# Editing a minibinder against a DUF559 domain-containing protein

The surface covered by this binder centred on one helix of a DUF559 domain-containing protein from Bacteroidota. Charged side chains occupied one end of that helix, aromatic ones lay along it, and a neighbouring stretch of strand and loop added a hydrophobic edge.

Target sequence: MKKDSLKRDMFYGASMGTIRTASILRKNATLAENILWKKLRDRKLFKVKFRRQHPVGLFIVDFYCHEIKLVIEIDGGIHNSKESKEYDSARQHFIESLGLTVIRFSNHEVIFEMSSVLCSIHHYISK

Starting minibinder, 74 residues: NPELERLLQARATLKEQMGIILRFIRELENSPDAKSPKTLRRIKAYQRFYKAESKQYRFVLQDIKEARARIAAQ

A model of the two together, with the target as the first chain:
Amino acid sequence: MKKDSLKRDMFYGASMGTIRTASILRKNATLAENILWKKLRDRKLFKVKFRRQHPVGLFIVDFYCHEIKLVIEIDGGIHNSKESKEYDSARQHFIESLGLTVIRFSNHEVIFEMSSVLCSIHHYISK
Amino acid sequence: NPELERLLQARATLKEQMGIILRFIRELENSPDAKSPKTLRRIKAYQRFYKAESKQYRFVLQDIKEARARIAAQ
């Protein structure tokens, strides 16, 4: 019915600009993002709905499940500056303050250790 | 009106989030290590978040004003 208004309840105040940026990012997914998305889409995994490149306030997260308030991030690389590390830590802390759980996997884990990744995700779904 | 209701929800959510960010900044500024380089970098990150949220908050206020004007013109 009113899909746009229902979806905006789960965007945590995201701007229209952020929502448009998320749509663009969905078209440019990395290999690891595509591989994990194929496992999560269409309620294939554990009968819950995941969304990719989902707006959460001022941020866009890699995967989001509203039913269990779970954010999944694929850590695409090492950003070694102290400012970058503190920014990422502050970002995760803020997302968690919204009542969301954040779990993170490396590109290597997603590409080469998918069974372990899915087991970890299942753990959070079954809590 | 679904558009106005969505905007009012967004306004409330942004106001709550801005308050949370200010609390995080205040806690760091009052901590024993408030002047350490690590803490200053964390405060700077939250200040950037606050600036972005307050900008979005002002846009939502304008959108509410415009939505109410459209409803009144009907």

The binder's first helix lay over target H93, F94, S97 and L98 and reached target Y12. Its second helix ran from target K82, E83 and E86, across Y87 and A90, to L58 and F59.

All structures and binding outcomes here came from a model's prediction of each interface, not from measurement. Each design was an edit of the incumbent, the best binder up to that point, beginning with the starting sequence.

## Design 1: I20T

Binder I20, in the first helix, only grazed target S97. With threonine there, the model found binding about as likely as before, and the incumbent stayed. T20 made the same faint contact, suggesting that this position could tolerate a smaller, somewhat polar side chain.

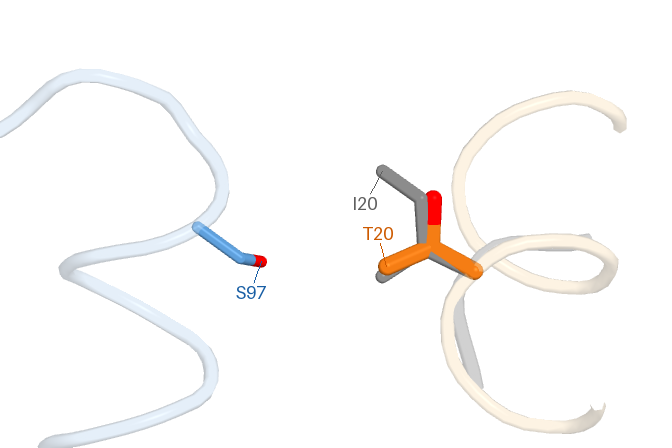
I20T beside target S97, with the old side chain in gray, the new one in orange and the target in blue. Only one of the repeated predictions is pictured each time, with dashes for its possible hydrogen bonds; the text follows the consensus of the predictions, so the two can differ.

## Design 2: F49V

In the second helix, binder F49 nestled among target L58, F59, Y87, A90 and R91. The valine design was less likely to bind, by the model, and was dropped. It had no reliable predicted pose, but valine was probably too short to fill the space the ring had occupied.

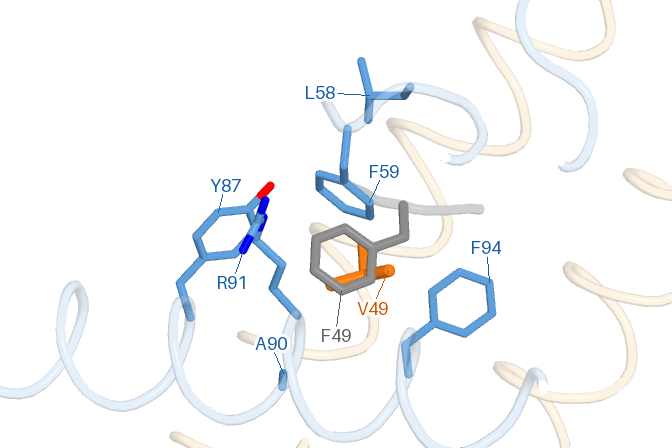
F49V among target L58, F59, Y87, A90, R91 and F94.

## Design 3: I20N

Asparagine replaced binder I20, the isoleucine that brushed target S97. Predicted binding became far less likely, so isoleucine remained. The model could not place this binder with confidence. Since threonine had been tolerated, the trouble may have been asparagine's greater polarity or its lack of the beta branch that the other two share.

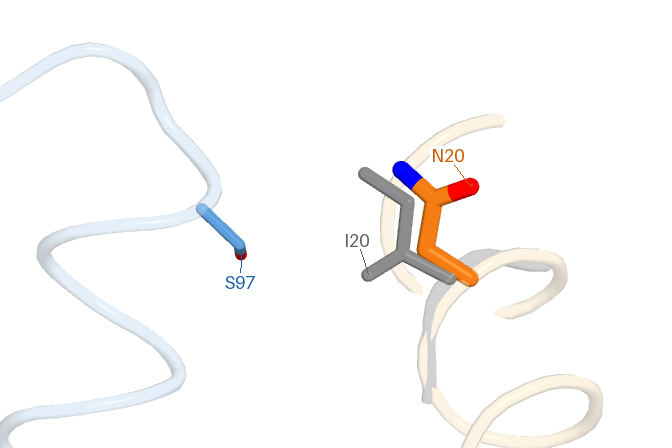
I20N near target S97, with the variant laid onto the earlier pose.

## Design 4: K44Y

Binder K44, in the second helix, made only marginal contact with target E83. The model rated the tyrosine design far less likely to bind, and it was discarded. No trustworthy pose emerged. A positive charge near this acidic residue may have mattered more than the light contact implied.

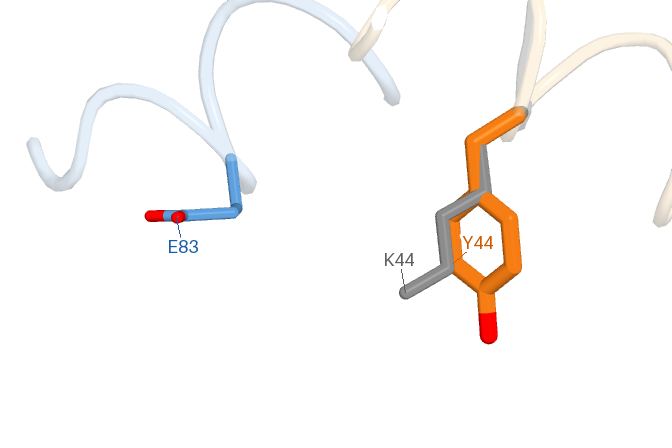
K44Y beside target E83.

## Design 5: R6K

This edit exchanged one positive residue for another at binder R6, a first-helix position with no steady target contact. By the model, binding became more likely, and the design became the incumbent. K6 had no consistent partner in this design either, so the contacts did not explain the gain.

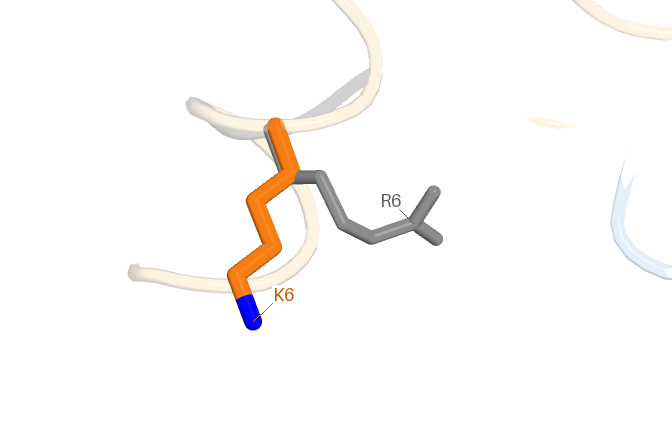
R6K, with the old binder laid onto the new pose and no target residue close enough to draw.

## Design 6: Q56M

Binder Q56, in the second helix, rested against target S15. Methionine left the design far less likely to bind in the prediction and was not kept. The binder's placement was uncertain. Methionine has a similar length but no amide, so this site may have preferred a polar tip.

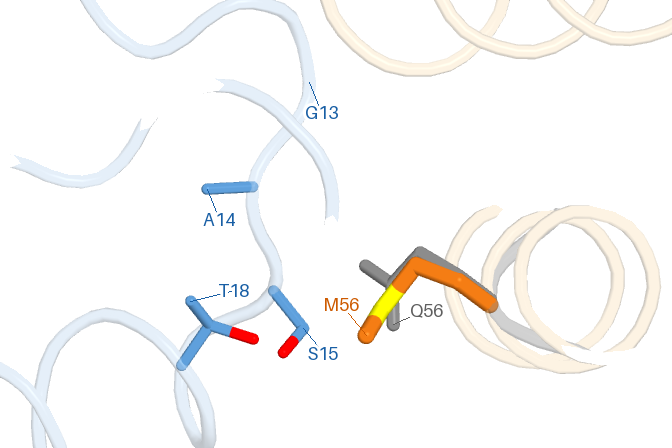
Q56M near target G13, A14, S15 and T18, with the variant laid onto the earlier pose.

## Design 7: A52R

The methyl group of binder A52, in the second helix, just reached target L58. With arginine, the modelled likelihood of binding fell steeply, and the incumbent stood. The model settled on no convincing arrangement. A long, charged side chain was plausibly hard to accommodate beside that hydrophobic leucine.

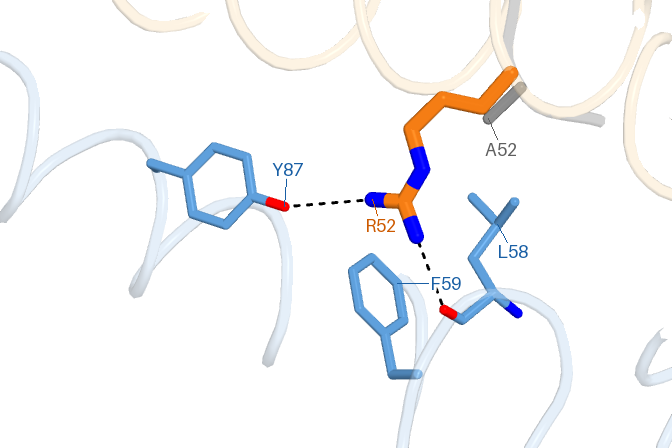
A52R with target L58, F59 and Y87.

## Design 8: K38V

Binder K38 lay against target E86, near the start of the second helix. The valine design was judged far less likely to bind by the model and was set aside. Its contacts could not be read reliably. Valine removed a positive charge beside the glutamate and also suits helices less well than lysine, and either could have contributed.

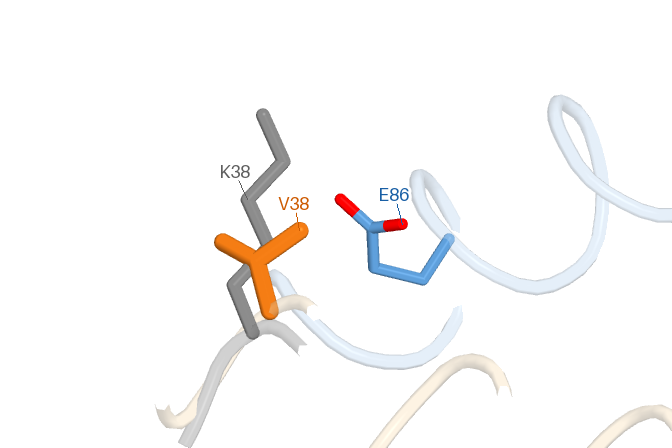
K38V near target E86, with the variant laid onto the earlier pose.

## Design 9: Q9L

In the first helix, binder Q9 lightly touched target D9. Leucine made binding less likely, according to the model, so glutamine stayed. Binder L9 sat more firmly against the aspartate, but pressing a nonpolar group onto a carboxylate probably hindered its hydration without offering a hydrogen bond in return.

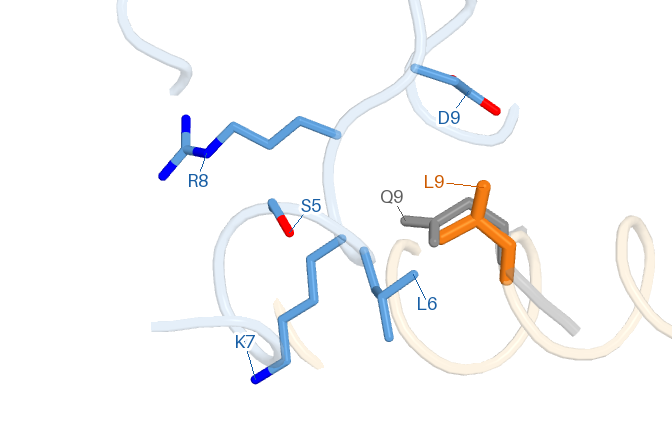
Q9L beside target S5, L6, K7, R8 and D9.

## Design 10: E53H

Binder E53, in the second helix, leaned on target L58. Histidine left the predicted chance of binding essentially unchanged and was not carried forward. H53 touched both target L58 and F94, while binder F49 lost its contact with L58. The gain and the loss may have cancelled.

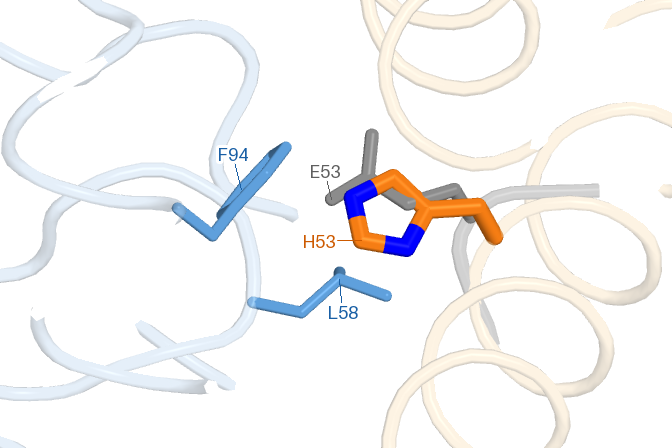
E53H with target L58 and F94.

## Design 11: K38R

Arginine took the place of binder K38, the lysine lying against target E86. The model considered this design about as likely to bind as the incumbent, which was retained. R38 kept the contact and added a salt bridge to E86, and binder A52 settled against target L58. Set beside the valine result, this suggested that a long, positive side chain was sufficient here.

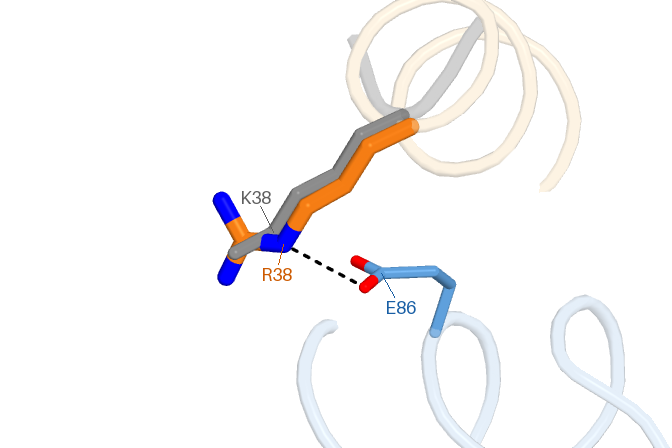
K38R beside target E86.

## Design 12: Y46H

In the incumbent, the second helix's Y46 covered target A90. Binding was far less likely with histidine, by the model, and the edit was rejected. There was no dependable pose to inspect. Alanine's small size leaves room for a large partner, and the smaller, more polar ring may have covered it poorly.

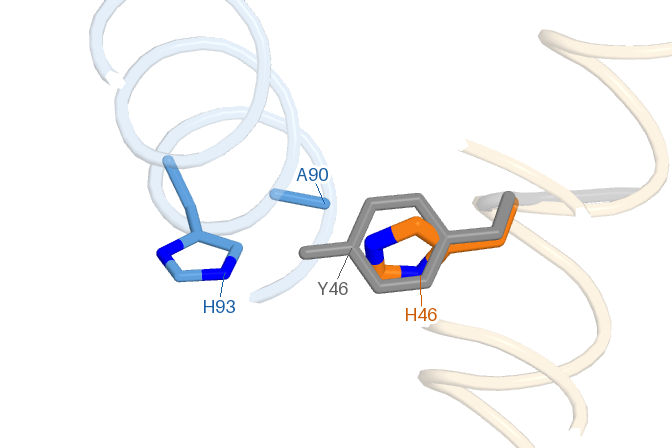
Y46H near target A90 and H93, with the variant laid onto the earlier pose.

## Design 13: R41K

Binder R41, in the second helix, stretched across target K82, E83 and E86. The lysine design came out far less likely to bind in the model, so arginine was kept. The complex could not be confidently arranged. Because the charge was unchanged, arginine's reach or its broad, flat guanidinium group probably mattered.

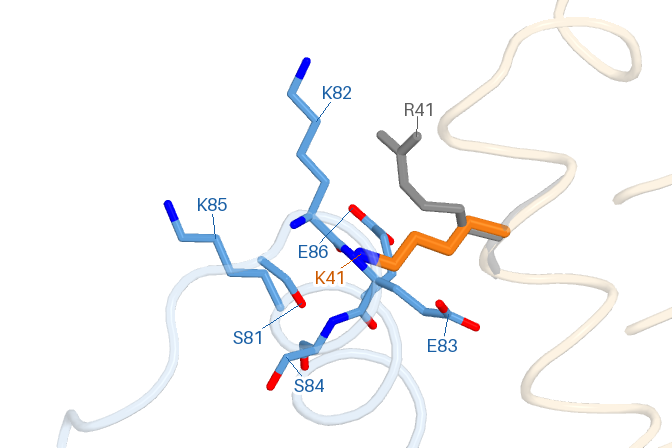
R41K near target S81, K82, E83, S84, K85 and E86, with the variant laid onto the earlier pose.

## Design 14: Q17H

Binder Q17, in the first helix, hydrogen-bonded to the backbone of target Y12 and lay against target F94 and L98. Histidine raised the predicted likelihood of binding, and the edit joined R6K in the incumbent. H17 gave up the hydrogen bond but kept both hydrophobic neighbours. Its flat ring may have fitted them well enough to outweigh that loss.

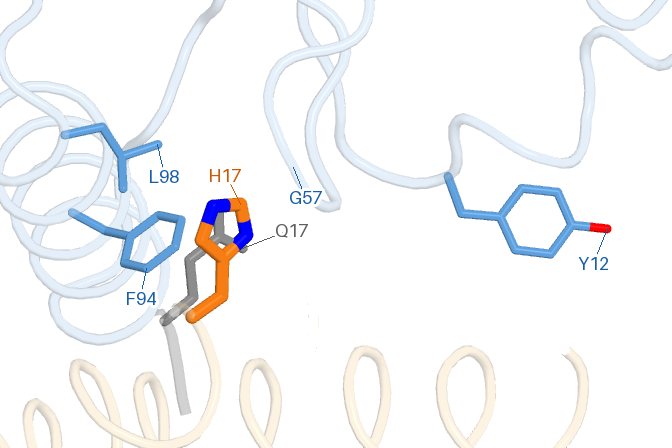
Q17H with target Y12, G57, F94 and L98.

## Design 15: E53Y

Tyrosine replaced binder E53, which still rested on target L58. The model found the result more likely to bind, making it the incumbent, with R6K and Q17H retained. Y53 contacted target L58 and F94 and hydrogen-bonded to the L58 backbone, and binder Q56 now met L58 too. Histidine had reached the same two residues in an earlier incumbent without benefit, so tyrosine's larger ring and its backbone bond were plausible reasons for the gain.

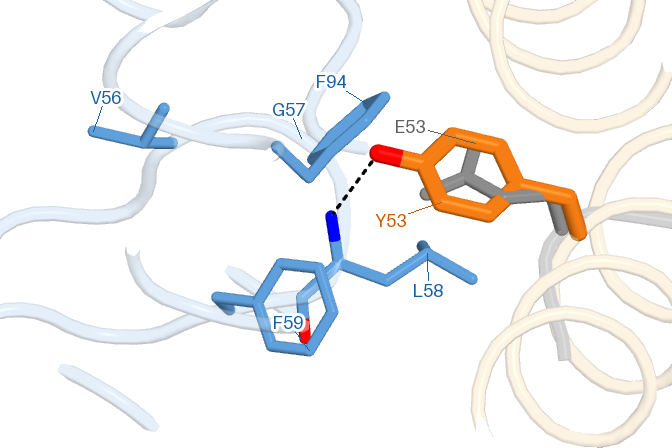
E53Y with target V56, G57, L58, F59 and F94, with the old binder laid onto the new pose.

## Design 16: I21V

Binder I21, in the first helix, pressed against target F94. Shortening it to valine made the design less likely to bind, by the model, and isoleucine stayed. V21 still touched F94, but binder Y53 lost its backbone hydrogen bond to target L58, and binder Q56 lost contact with that leucine. Removing a single carbon may have shifted how both helices sat.

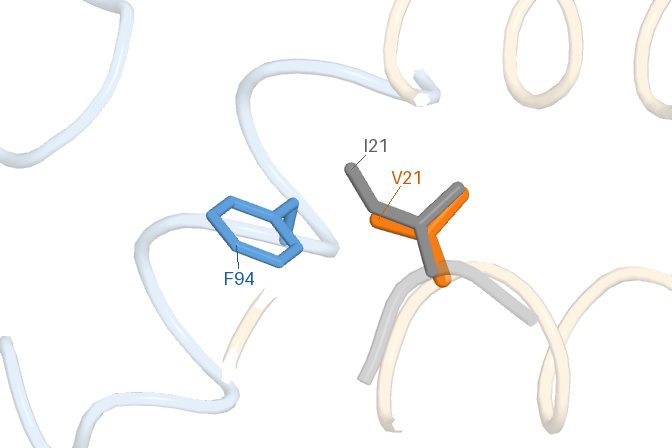
I21V beside target F94.

## Design 17: A52F

This edit put phenylalanine at binder A52, which skimmed target L58. The prediction made binding far less likely, and the incumbent was unchanged. F52 did lie against L58, but binder Q56 no longer did. As both a charged and an aromatic replacement had fared badly, bulk seemed the likeliest common problem.

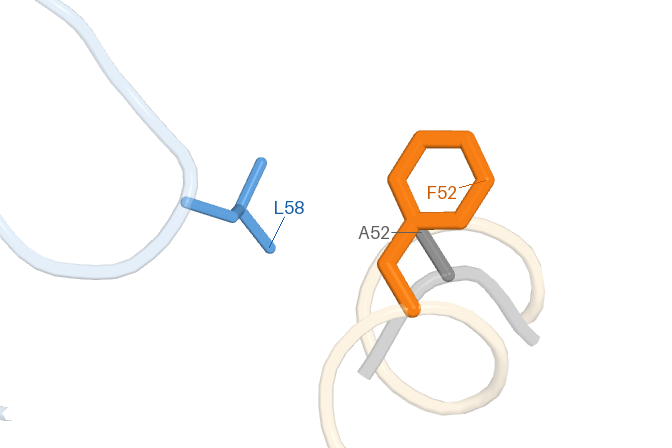
A52F beside target L58.

## Design 18: F24E

The ring of binder F24, in the first helix, spanned target H93, F94 and S97. With glutamate, the model judged binding far less likely, and the edit was dropped. E24 kept only a glancing contact with H93. Elsewhere, binder R41 was no longer close to the like charge of target K82, but any relief apparently could not offset the lost aromatic packing.

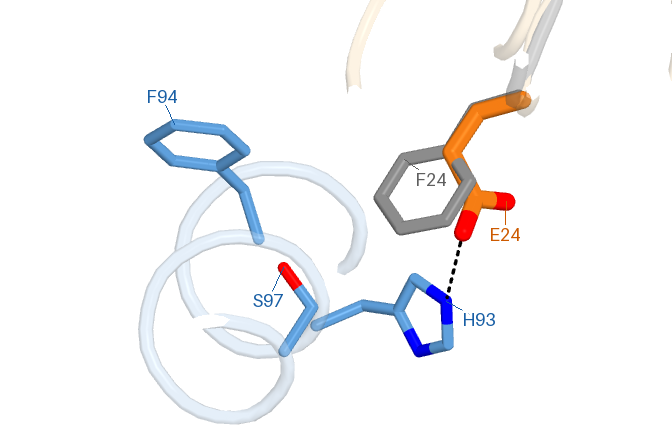
F24E with target H93, F94 and S97.

## The final design and what the target wants

The best overall was design 15, carrying R6K, Q17H and E53Y. By the model, it was far more likely to bind than the starting design, and its interface was predicted with confidence.

Final sequence: NPELEKLLQARATLKEHMGIILRFIRELENSPDAKSPKTLRRIKAYQRFYKAYSKQYRFVLQDIKEARARIAAQ

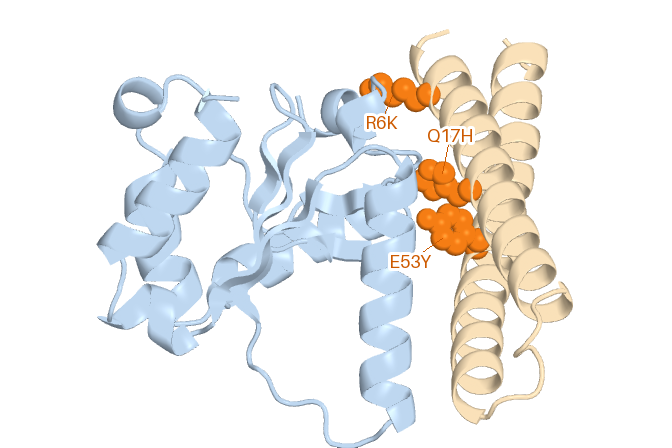
The whole final complex, with the target in pale blue, the binder in pale orange and the side chains changed by R6K, Q17H and E53Y as orange spheres.

The predictions favored a binder that surrounded target F94 with rings and hydrophobic side chains, supplied by binder H17, I20, I21, F24 and Y53. Of these, Y53 also bonded to the backbone of target L58. Large aromatics were preferred nearby as well: binder F49 lay against target F59, Y87, A90 and R91, while binder Y46 covered target A90 and hydrogen-bonded to H93.

At the charged end of the target helix, the model favored long, positive binder residues: lysine or arginine at 38, arginine over lysine at 41, and lysine over tyrosine at 44. In the final complex, binder K44 formed a salt bridge with target E83, and the unedited binder R42 formed one with target E86. Farther away, binder K6 paired with target D4, a contact not seen when that edit was first made.

The predictions argued against shrinking binder I21, Y46 or F49, putting an acid in place of F24, or adding bulk at A52. They also disfavored asparagine at binder position 20 and the nonpolar replacements tried for binder Q9 and Q56.